The target was a heavy-metal-associated domain-containing protein from Bacillota.

Target sequence: MKKKVVVVGMKCENCAKHIKEAISNVEGVTSADINISNKSVIVETNTEVSDEAIKLAVNSEKYKVVEIETI

Starting antibody Fv, with heavy (HC) and light (LC) chains each numbered sequentially: VH: QVQLVQSGAEVKKPGSSVKVSCKASGGTFSKYWIHWVRQAPGQGLEWMGGINPSDGGADYNQRFKGRVTITADESTSTAYMELSSLRSEDTAVYYCARETKLYGPLYYVGYWGQGTLVTVSS VL: DIVMTQTPLSLSVTPGQPASISCRSSQSLYVYGDINYLHWYLQKPGQSPQLLIYFASNRDSGVPDRFSGSGSGTDFTLKISRVEAEDVGVYYCMQGTFFPYTFGQGTKLEIK

A model of the two together, with the target as the first chain:
């Protein structure tokens, strides 16, 4: 299962690395590939992973998940 | 009222270093990125790097190849930019600039310091 | 790096006449909703840059309504409906989507 996650606040490589690590640590996530130029993450899972689990892993003062699309 | 006050003009020799300060007032210092932008005489604007004061994380324009170090001191609400191995082409006005927020996570560069002239000559 | 290209690089305008400055980016600056990470700055002679327009079309506080910004994706425009003497300076567009932040070359506006 794949999800496209749009994250506002990713403006640097260190930001992207933190987001990738946060999403990769969500149970059921097998990969998280950042596309820096359009602020998206392609998330692959081997089990059902809720949108709320992804939001909880990412959302903070500096970062917000603004879209999640199953693709 | 947000205000950014920079340290005074400097004259430096090639091969030396310069450290420019930027004291921020008006608002929570740790909440907003501080950026450094330079402008050579008669030229445009060039982003050098920035710092997130909340965690001290800095990011740099690779054009400077590790010659730039950006730091922040929350206790004094001051950001610093140090440029090492100075060359004559580093002669420029150096600006600090602070982000501000529209709403939510939407930040943009909204405030600028007065600029610091650094002259590199032998 | 995202390349920002401004045209024209120089503009000479009779007071009271309109002016228009184009900014094009090598990559889309669109993120979501109506949000494009494109900002406009004016640097008056001898001064620091000052913000005019943020997120393509929002005027900063205190900026006269004769200034307007428009555009989306890769093409953006700053318009001045009636140029005044205080508008003299160099106009820069900047992309703020991802580091390194990059500026257009600047457009020098003069009164003739």
């Amino acid at each position: 299962m794949k999800k496209k996650v749009v994250v506002v606040g990713m403006k640097c490589e260190n930001c992207a690395k933190h987001i990738k690590e946060a999403i990769s640590n969500v149970e059921g996530v097998t990969s998280a590939d950042i596309n820096i130029s359009n602020k998206s993450v392609i998330v692959e899972t081997n089990t059902e992973v809720s949108d709320e689990a992804i939001k909880l892993a990412v959302n903070s003062e500096k970062y917000k998940v603004v879209e999640i699309e199953t693709i | 009222q947000v205000q950014l006050v920079q340290s005074g003009a400097e004259v430096k020799k090639p091969g030396s270093s310069v450290k420019v300060s930027c004291k921020a007032s008006g608002g929570t210092f740790s909440k907003y990125w501080i950026h450094w932008v330079r402008q050579a005489p008669g030229q445009g604007l060039e982003w050098m790097g920035g710092i997130n004061p909340s965690d001290g994380g800095a990011d740099y324009n690779q054009r400077f190849k590790g010659r730039v170090t950006i730091t922040a001191d929350e206790s004094t609400s001051t950001a610093y930019m140090e440029l090492s191995s100075l060359r004559s082409e580093d002669t420029a006005v150096y600006y600090c600039a602070r982000e501000t927020k529209l709403y939510g996570p939407l930040y943009y560069v909204g405030y600028w310091g007065q600029g610091t002239l650094v002259t590199v000559s032998s | 790096d995202i390349v920002m290209t401004q045209t024209p690089l120089s503009l000479s305008v009779t007071p009271g006449q309109p002016a228009s400055i184009s900014c094009r980016s090598s990559q889309s600056l669109y993120v979501y909703g109506d949000i494009n990470y494109l900002h406009w700055y004016l640097q008056k002679p001898g001064q620091s840059p000052q913000l005019l327009i943020y997120f393509a079309s929002n005027r900063d506080s205190g900026v006269p309504d004769r200034f307007s910004g428009s555009g989306s994706g890769t093409d953006f425009t700053l318009k001045i409906s009636r140029v005044e003497a205080e508008d003299v300076g160099v106009y820069y567009c900047m992309q703020g989507t991802f580091f390194p932040y990059t500026f257009g070359q600047g457009t020098k506006l003069e009164i003739k």

All structures and binding outcomes described here were predicted by computation, and none was measured.

## Trial 1: LC Tyr101

Mutating LC Tyr101 to Trp gave a predicted loss against the starting design, which remained the template. This CDR-L3 tyrosine had only grazed target Lys11, yet the variant could not be placed reliably on the target. So light a contact did not explain the loss, although the larger indole may have lacked room.

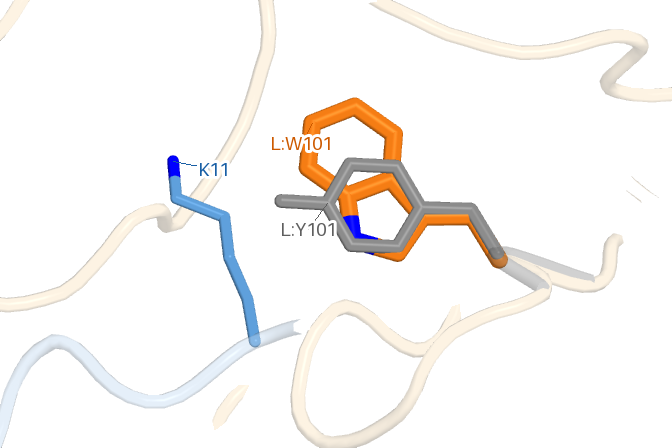
LC Tyr101 (gray) to Trp (orange), superimposed on the template's pose beside target Lys11 (blue). Here and below, any dashes link polar atoms that lie close in one sampled model; the discussion ignores those that don't recur across predictions.

## Trial 2: LC Tyr32 and Phe98

Predicted affinity fell when LC Tyr32 to Gly was combined with LC Phe98 to His. Tyr32, in CDR-L1, had covered target Val8 and Val66, while Phe98, in CDR-L3, lay against target Lys11 and Ile36. No dependable complex emerged. Removing one ring and making the other more polar probably cost hydrophobic packing, but either mutation could have been responsible.

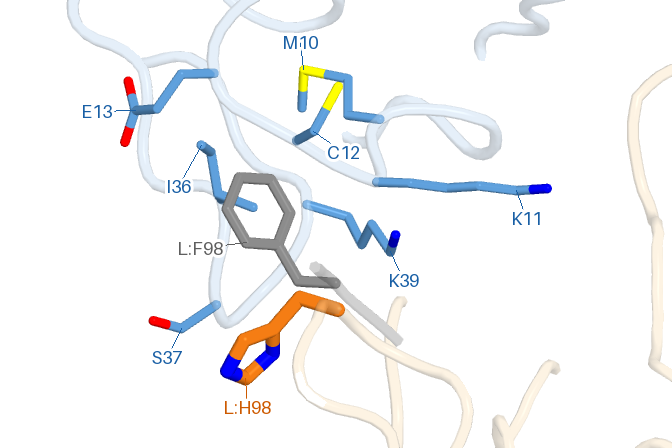
LC Phe98 to His near target Lys11, Ile36 and Ser37.

## Trial 3: LC Phe99

LC Phe99 to Tyr produced a poorer predicted binder. This CDR-L3 residue had shared a backbone-to-backbone hydrogen bond with target Lys11 and rested against Lys11 and Cys12. The variant's position was uncertain, but sensitivity to one added hydroxyl suggested a closely fitted site.

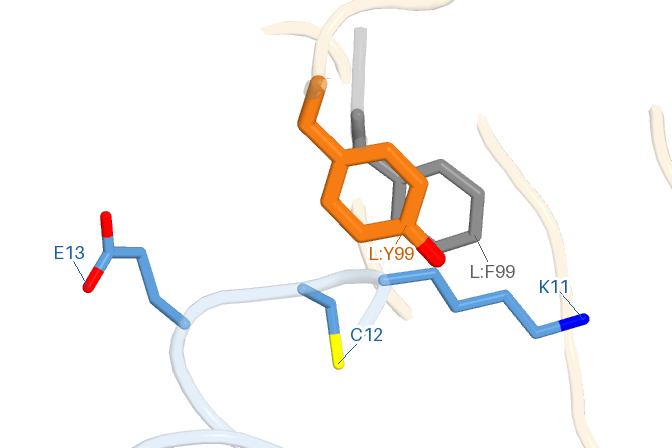
LC Phe99 to Tyr, overlaid on the template's pose with target Lys11, Cys12 and Glu13.

## Trial 4: HC Glu99

The predicted effect of HC Glu99 to Tyr was negative. From CDR-H3, the glutamate had formed a salt bridge with target Lys11. A bulky, neutral ring could not supply that charge pairing, a likely cause of the loss, though no reliable model of the variant was obtained.

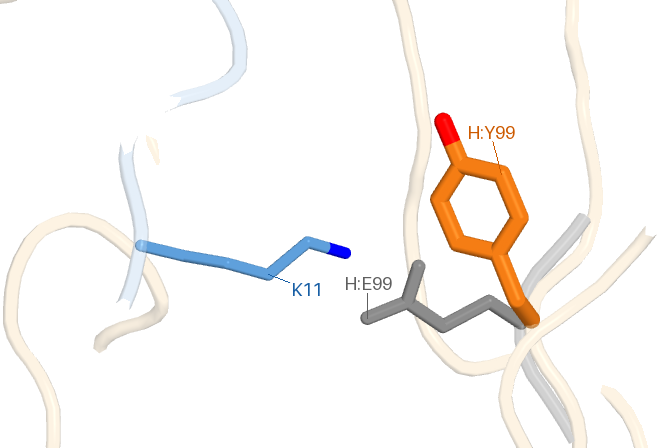
HC Glu99 to Tyr, overlaid on the template's pose beside target Lys11.

## Trial 5: HC Trp33 and LC Gln27

Together, HC Trp33 to Gln and LC Gln27 to His left predicted affinity about unchanged, and the template was retained. Trp33, in CDR-H1, had leaned on target Lys11, and Gln27, in CDR-L1, had brushed target Ser37. Neither replacement held a consistent contact.

Also lost were the HC Glu99 salt bridge, the LC Thr97 backbone hydrogen bond to target Lys39, and LC Phe99 packing against target Cys12. New hydrogen bonds to target Lys11, from LC Tyr101 and the LC Gly96 backbone, may have compensated.

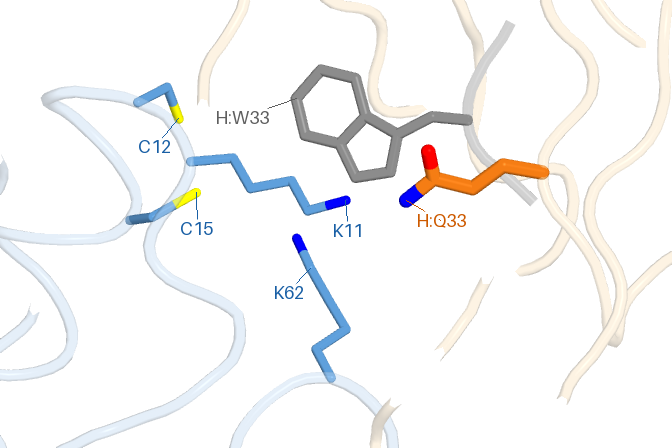
HC Trp33 to Gln with target Lys11, Cys12, Cys15 and Lys62.

## Trial 6: LC Phe99

With LC Phe99 to Trp, the modelled interface deteriorated, and the antibody's placement became doubtful. Like tyrosine, tryptophan preserved aromatic character while adding bulk, so aromaticity alone seemed insufficient beside target Lys11 and Cys12.

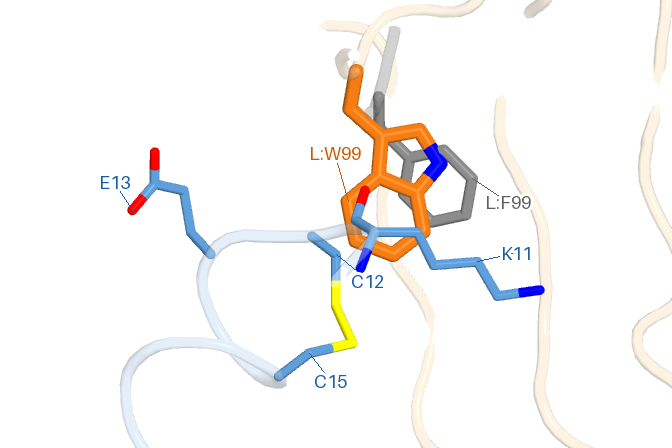
LC Phe99 to Trp, set onto the template's pose near target Lys11, Cys12, Glu13 and Cys15.

## Trial 7: HC Lys31

HC Lys31 to Trp had an essentially neutral predicted effect and was not carried forward. Both residues at this CDR-H1 position hydrogen-bonded to target Lys62 through their backbone, which probably explained why such different side chains were tolerated.

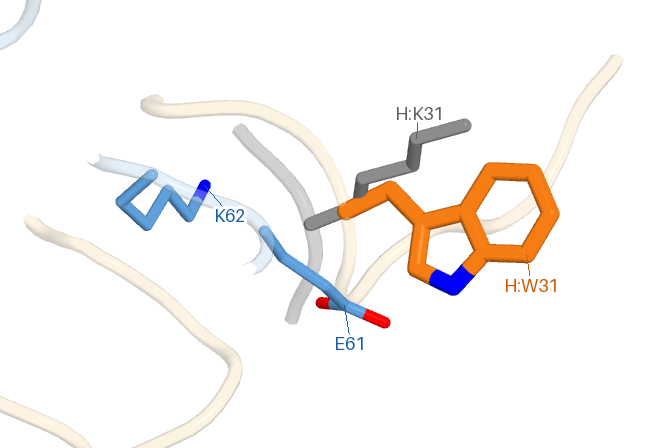
HC Lys31 to Trp beside target Glu61 and Lys62.

## Trial 8: HC Asp59 and LC Phe99

Pairing HC Asp59 to Val with LC Phe99 to Met brought a predicted loss. Asp59, in CDR-H2, had made only glancing contact with target Cys12 and Asn14, whereas Phe99 was closely engaged. Flexible methionine may have replaced the flat ring poorly, but the complex was uncertain and neither mutation was tested alone.

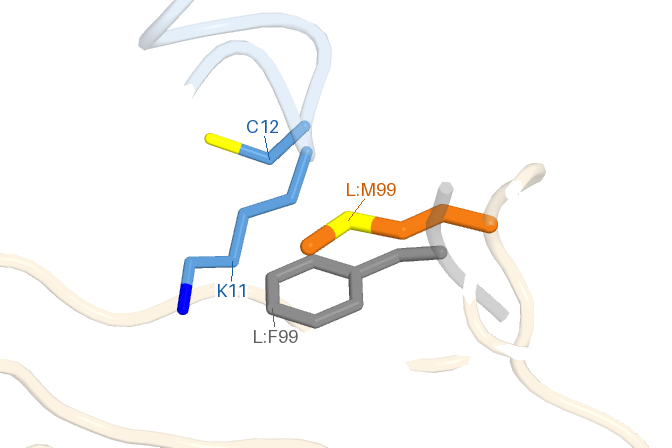
LC Phe99 to Met, superimposed on the template's pose with target Lys11 and Cys12.

## Trial 9: HC Pro105 and LC Phe99

The variant carrying HC Pro105 to Asn and LC Phe99 to Trp was a poorer predicted binder. Pro105, in CDR-H3, had sat against target Val8 and Lys64, and the new contacts could not be assigned. Since the tryptophan had already been unfavorable alone, this trial revealed little about asparagine.

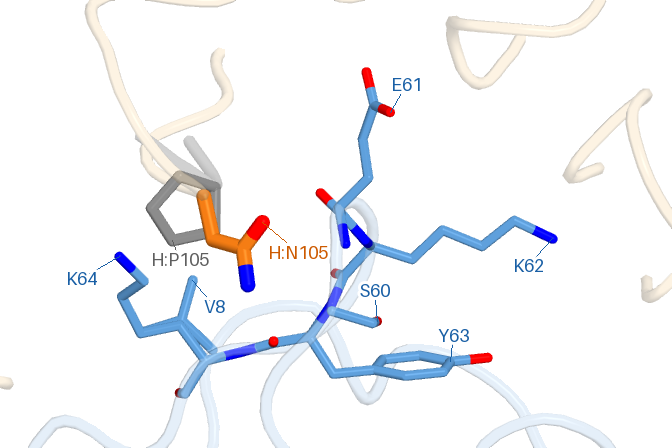
HC Pro105 to Asn near target Val8 and the stretch from Ser60 to Lys64.

## Trial 10: HC Asp59 and LC Phe98

When HC Asp59 to Ile accompanied LC Phe98 to Trp, predicted affinity fell. No trustworthy binding arrangement was found. The larger ring may have fitted badly against target Lys11 and Ile36, or isoleucine may have been unsuitable near target Cys12 and polar Asn14.

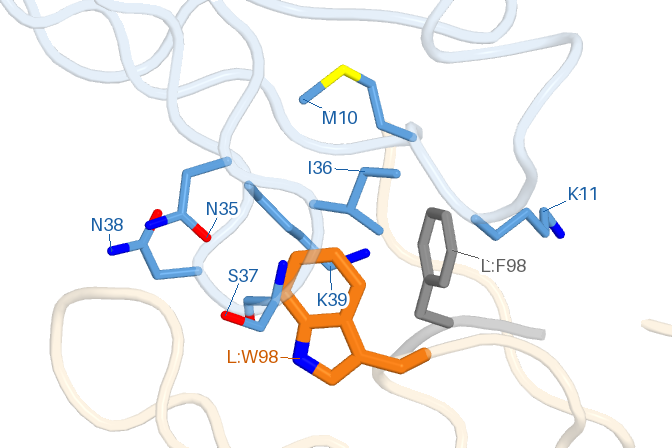
LC Phe98 to Trp, overlaid on the template's pose near target Lys11, Ile36 and Ser37.

## Trial 11: HC Trp33 and Asn52

HC Trp33 to Tyr with HC Asn52 to Asp gave a predicted gain, and this variant became the template. In CDR-H2, Asn52 had scarcely reached target Lys62, whereas the similarly sized but negative Asp52 formed a salt bridge with it. Tyr33 lost the tryptophan's packing against target Lys11. The new charge pair was a plausible explanation, although the mutations were not separated.

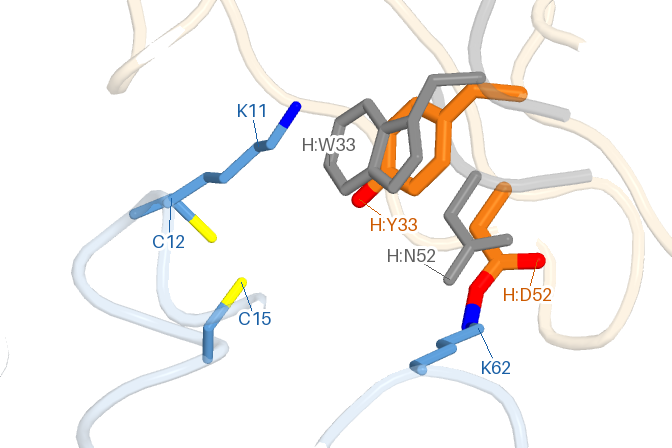
HC Trp33 to Tyr and HC Asn52 to Asp with target Lys11, Cys12, Cys15 and Lys62.

## Trial 12: HC Lys101 and LC Phe99

Combining HC Lys101 to His with LC Phe99 to Glu caused a large predicted loss. In the template, Lys101 of CDR-H3 formed a salt bridge with target Glu61, while Phe99 contacted target Cys12 and kept its backbone bond to Lys11. The variant could not be positioned with confidence. Mostly neutral histidine probably gave up the charge pair, and glutamate put a charge where a nonpolar ring had been.

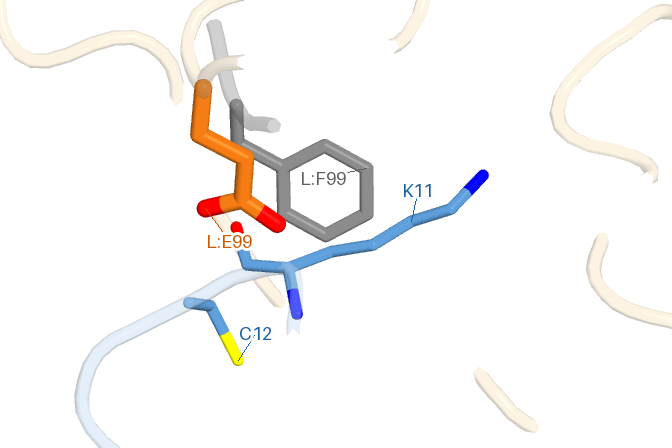
LC Phe99 to Glu, set onto the template's pose beside target Lys11 and Cys12.

## Trial 13: HC Tyr33 and Pro105

With HC Tyr33 to Trp and HC Pro105 to Met, the modelled interface improved, and both mutations entered the template. The restored Trp33 again lay against target Lys11. Met105 kept proline's contacts with target Val8, Tyr63 and Lys64 and also reached Glu61 and Lys62, as suited a longer, flexible side chain. HC Leu106 gained packing against target Val8, while HC Asp59 lost its packing against target Cys12. Broader coverage probably helped, but neither mutation could be credited alone.

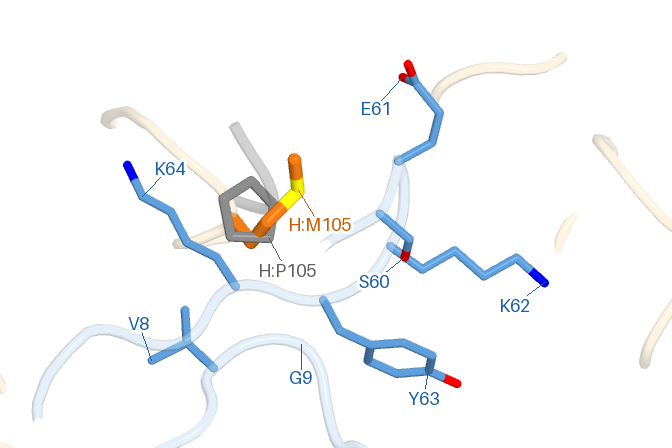
HC Pro105 to Met with target Val8, Gly9 and the stretch from Ser60 to Lys64.

## Trial 14: HC Asp59 and LC Tyr32

For HC Asp59 to Tyr plus LC Tyr32 to His, the predicted effect was strongly negative. Tyr59 settled against target Cys12. His32 kept target Val66 but exchanged Val8 for Val6, and HC Met105 lost contact with target Lys62. As in trial 2, poorer coverage of the target's strand valines may have mattered, though a penalty from Tyr59 could not be excluded.

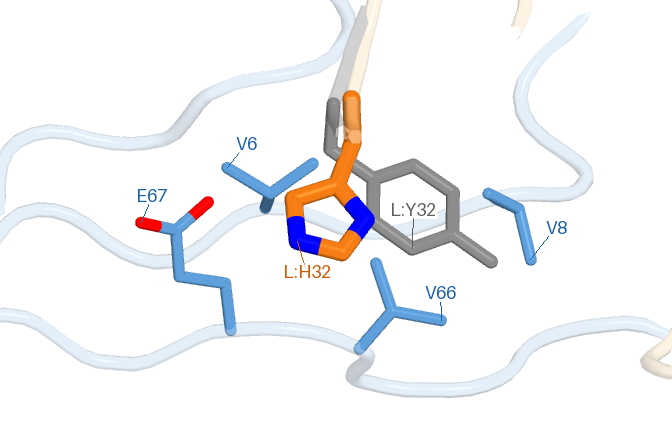
LC Tyr32 to His with target Val6, Val8, Val66 and Glu67.

## Trial 15: HC Tyr107

On mutation of HC Tyr107 to Phe, predicted affinity rose, and the variant became the template. This CDR-H3 tyrosine had only skimmed target Lys11 and Glu61, whereas phenylalanine packed against Lys11. Removing the hydroxyl probably let the ring settle along the lysine's hydrocarbon stem.

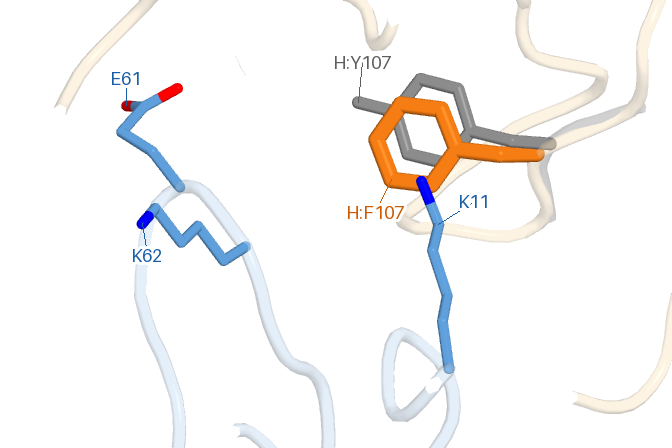
HC Tyr107 to Phe beside target Lys11, Glu61 and Lys62.

## The resulting design

The trial 15 variant was the best overall, differing from the start by HC Asn52 to Asp, Pro105 to Met and Tyr107 to Phe. It was a far better predicted binder than the starting design, with an interface modelled at moderate confidence.

Final sequence: VH: QVQLVQSGAEVKKPGSSVKVSCKASGGTFSKYWIHWVRQAPGQGLEWMGGIDPSDGGADYNQRFKGRVTITADESTSTAYMELSSLRSEDTAVYYCARETKLYGMLFYVGYWGQGTLVTVSS VL: DIVMTQTPLSLSVTPGQPASISCRSSQSLYVYGDINYLHWYLQKPGQSPQLLIYFASNRDSGVPDRFSGSGSGTDFTLKISRVEAEDVGVYYCMQGTFFPYTFGQGTKLEIK

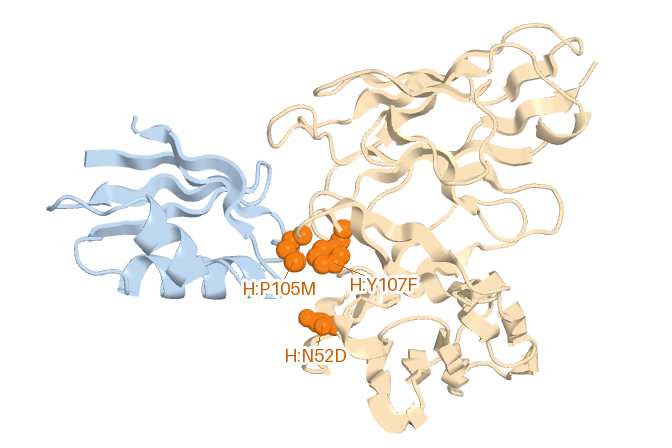
The final complex, with the target pale blue, the binder pale orange and side chains that differ from the start as orange spheres.

The predictions favored meeting the target's loop lysines with rings and acids. Target Lys11 was surrounded by HC Trp33, HC Phe107, LC Phe98 and LC Phe99, with HC Glu99 pairing its charge. Target Lys62 paired with HC Asp52 and Asp55. On the strands, the favored design offered broad nonpolar surfaces: HC Met105, HC Leu106 and LC Tyr32 covered target Val8, while LC Val31 and Tyr37 lay against target Lys39.

The clearest changes to avoid, according to the predictions, were enlarging LC Phe99 or LC Tyr101 and exchanging HC Glu99 for a neutral ring. Replacing LC Tyr32, LC Phe98, HC Asp59 or HC Lys101 was also disfavored, though only in paired mutations. HC positions 31 and 33 appeared more tolerant, whereas no variant lacking phenylalanine at LC position 99 matched its template.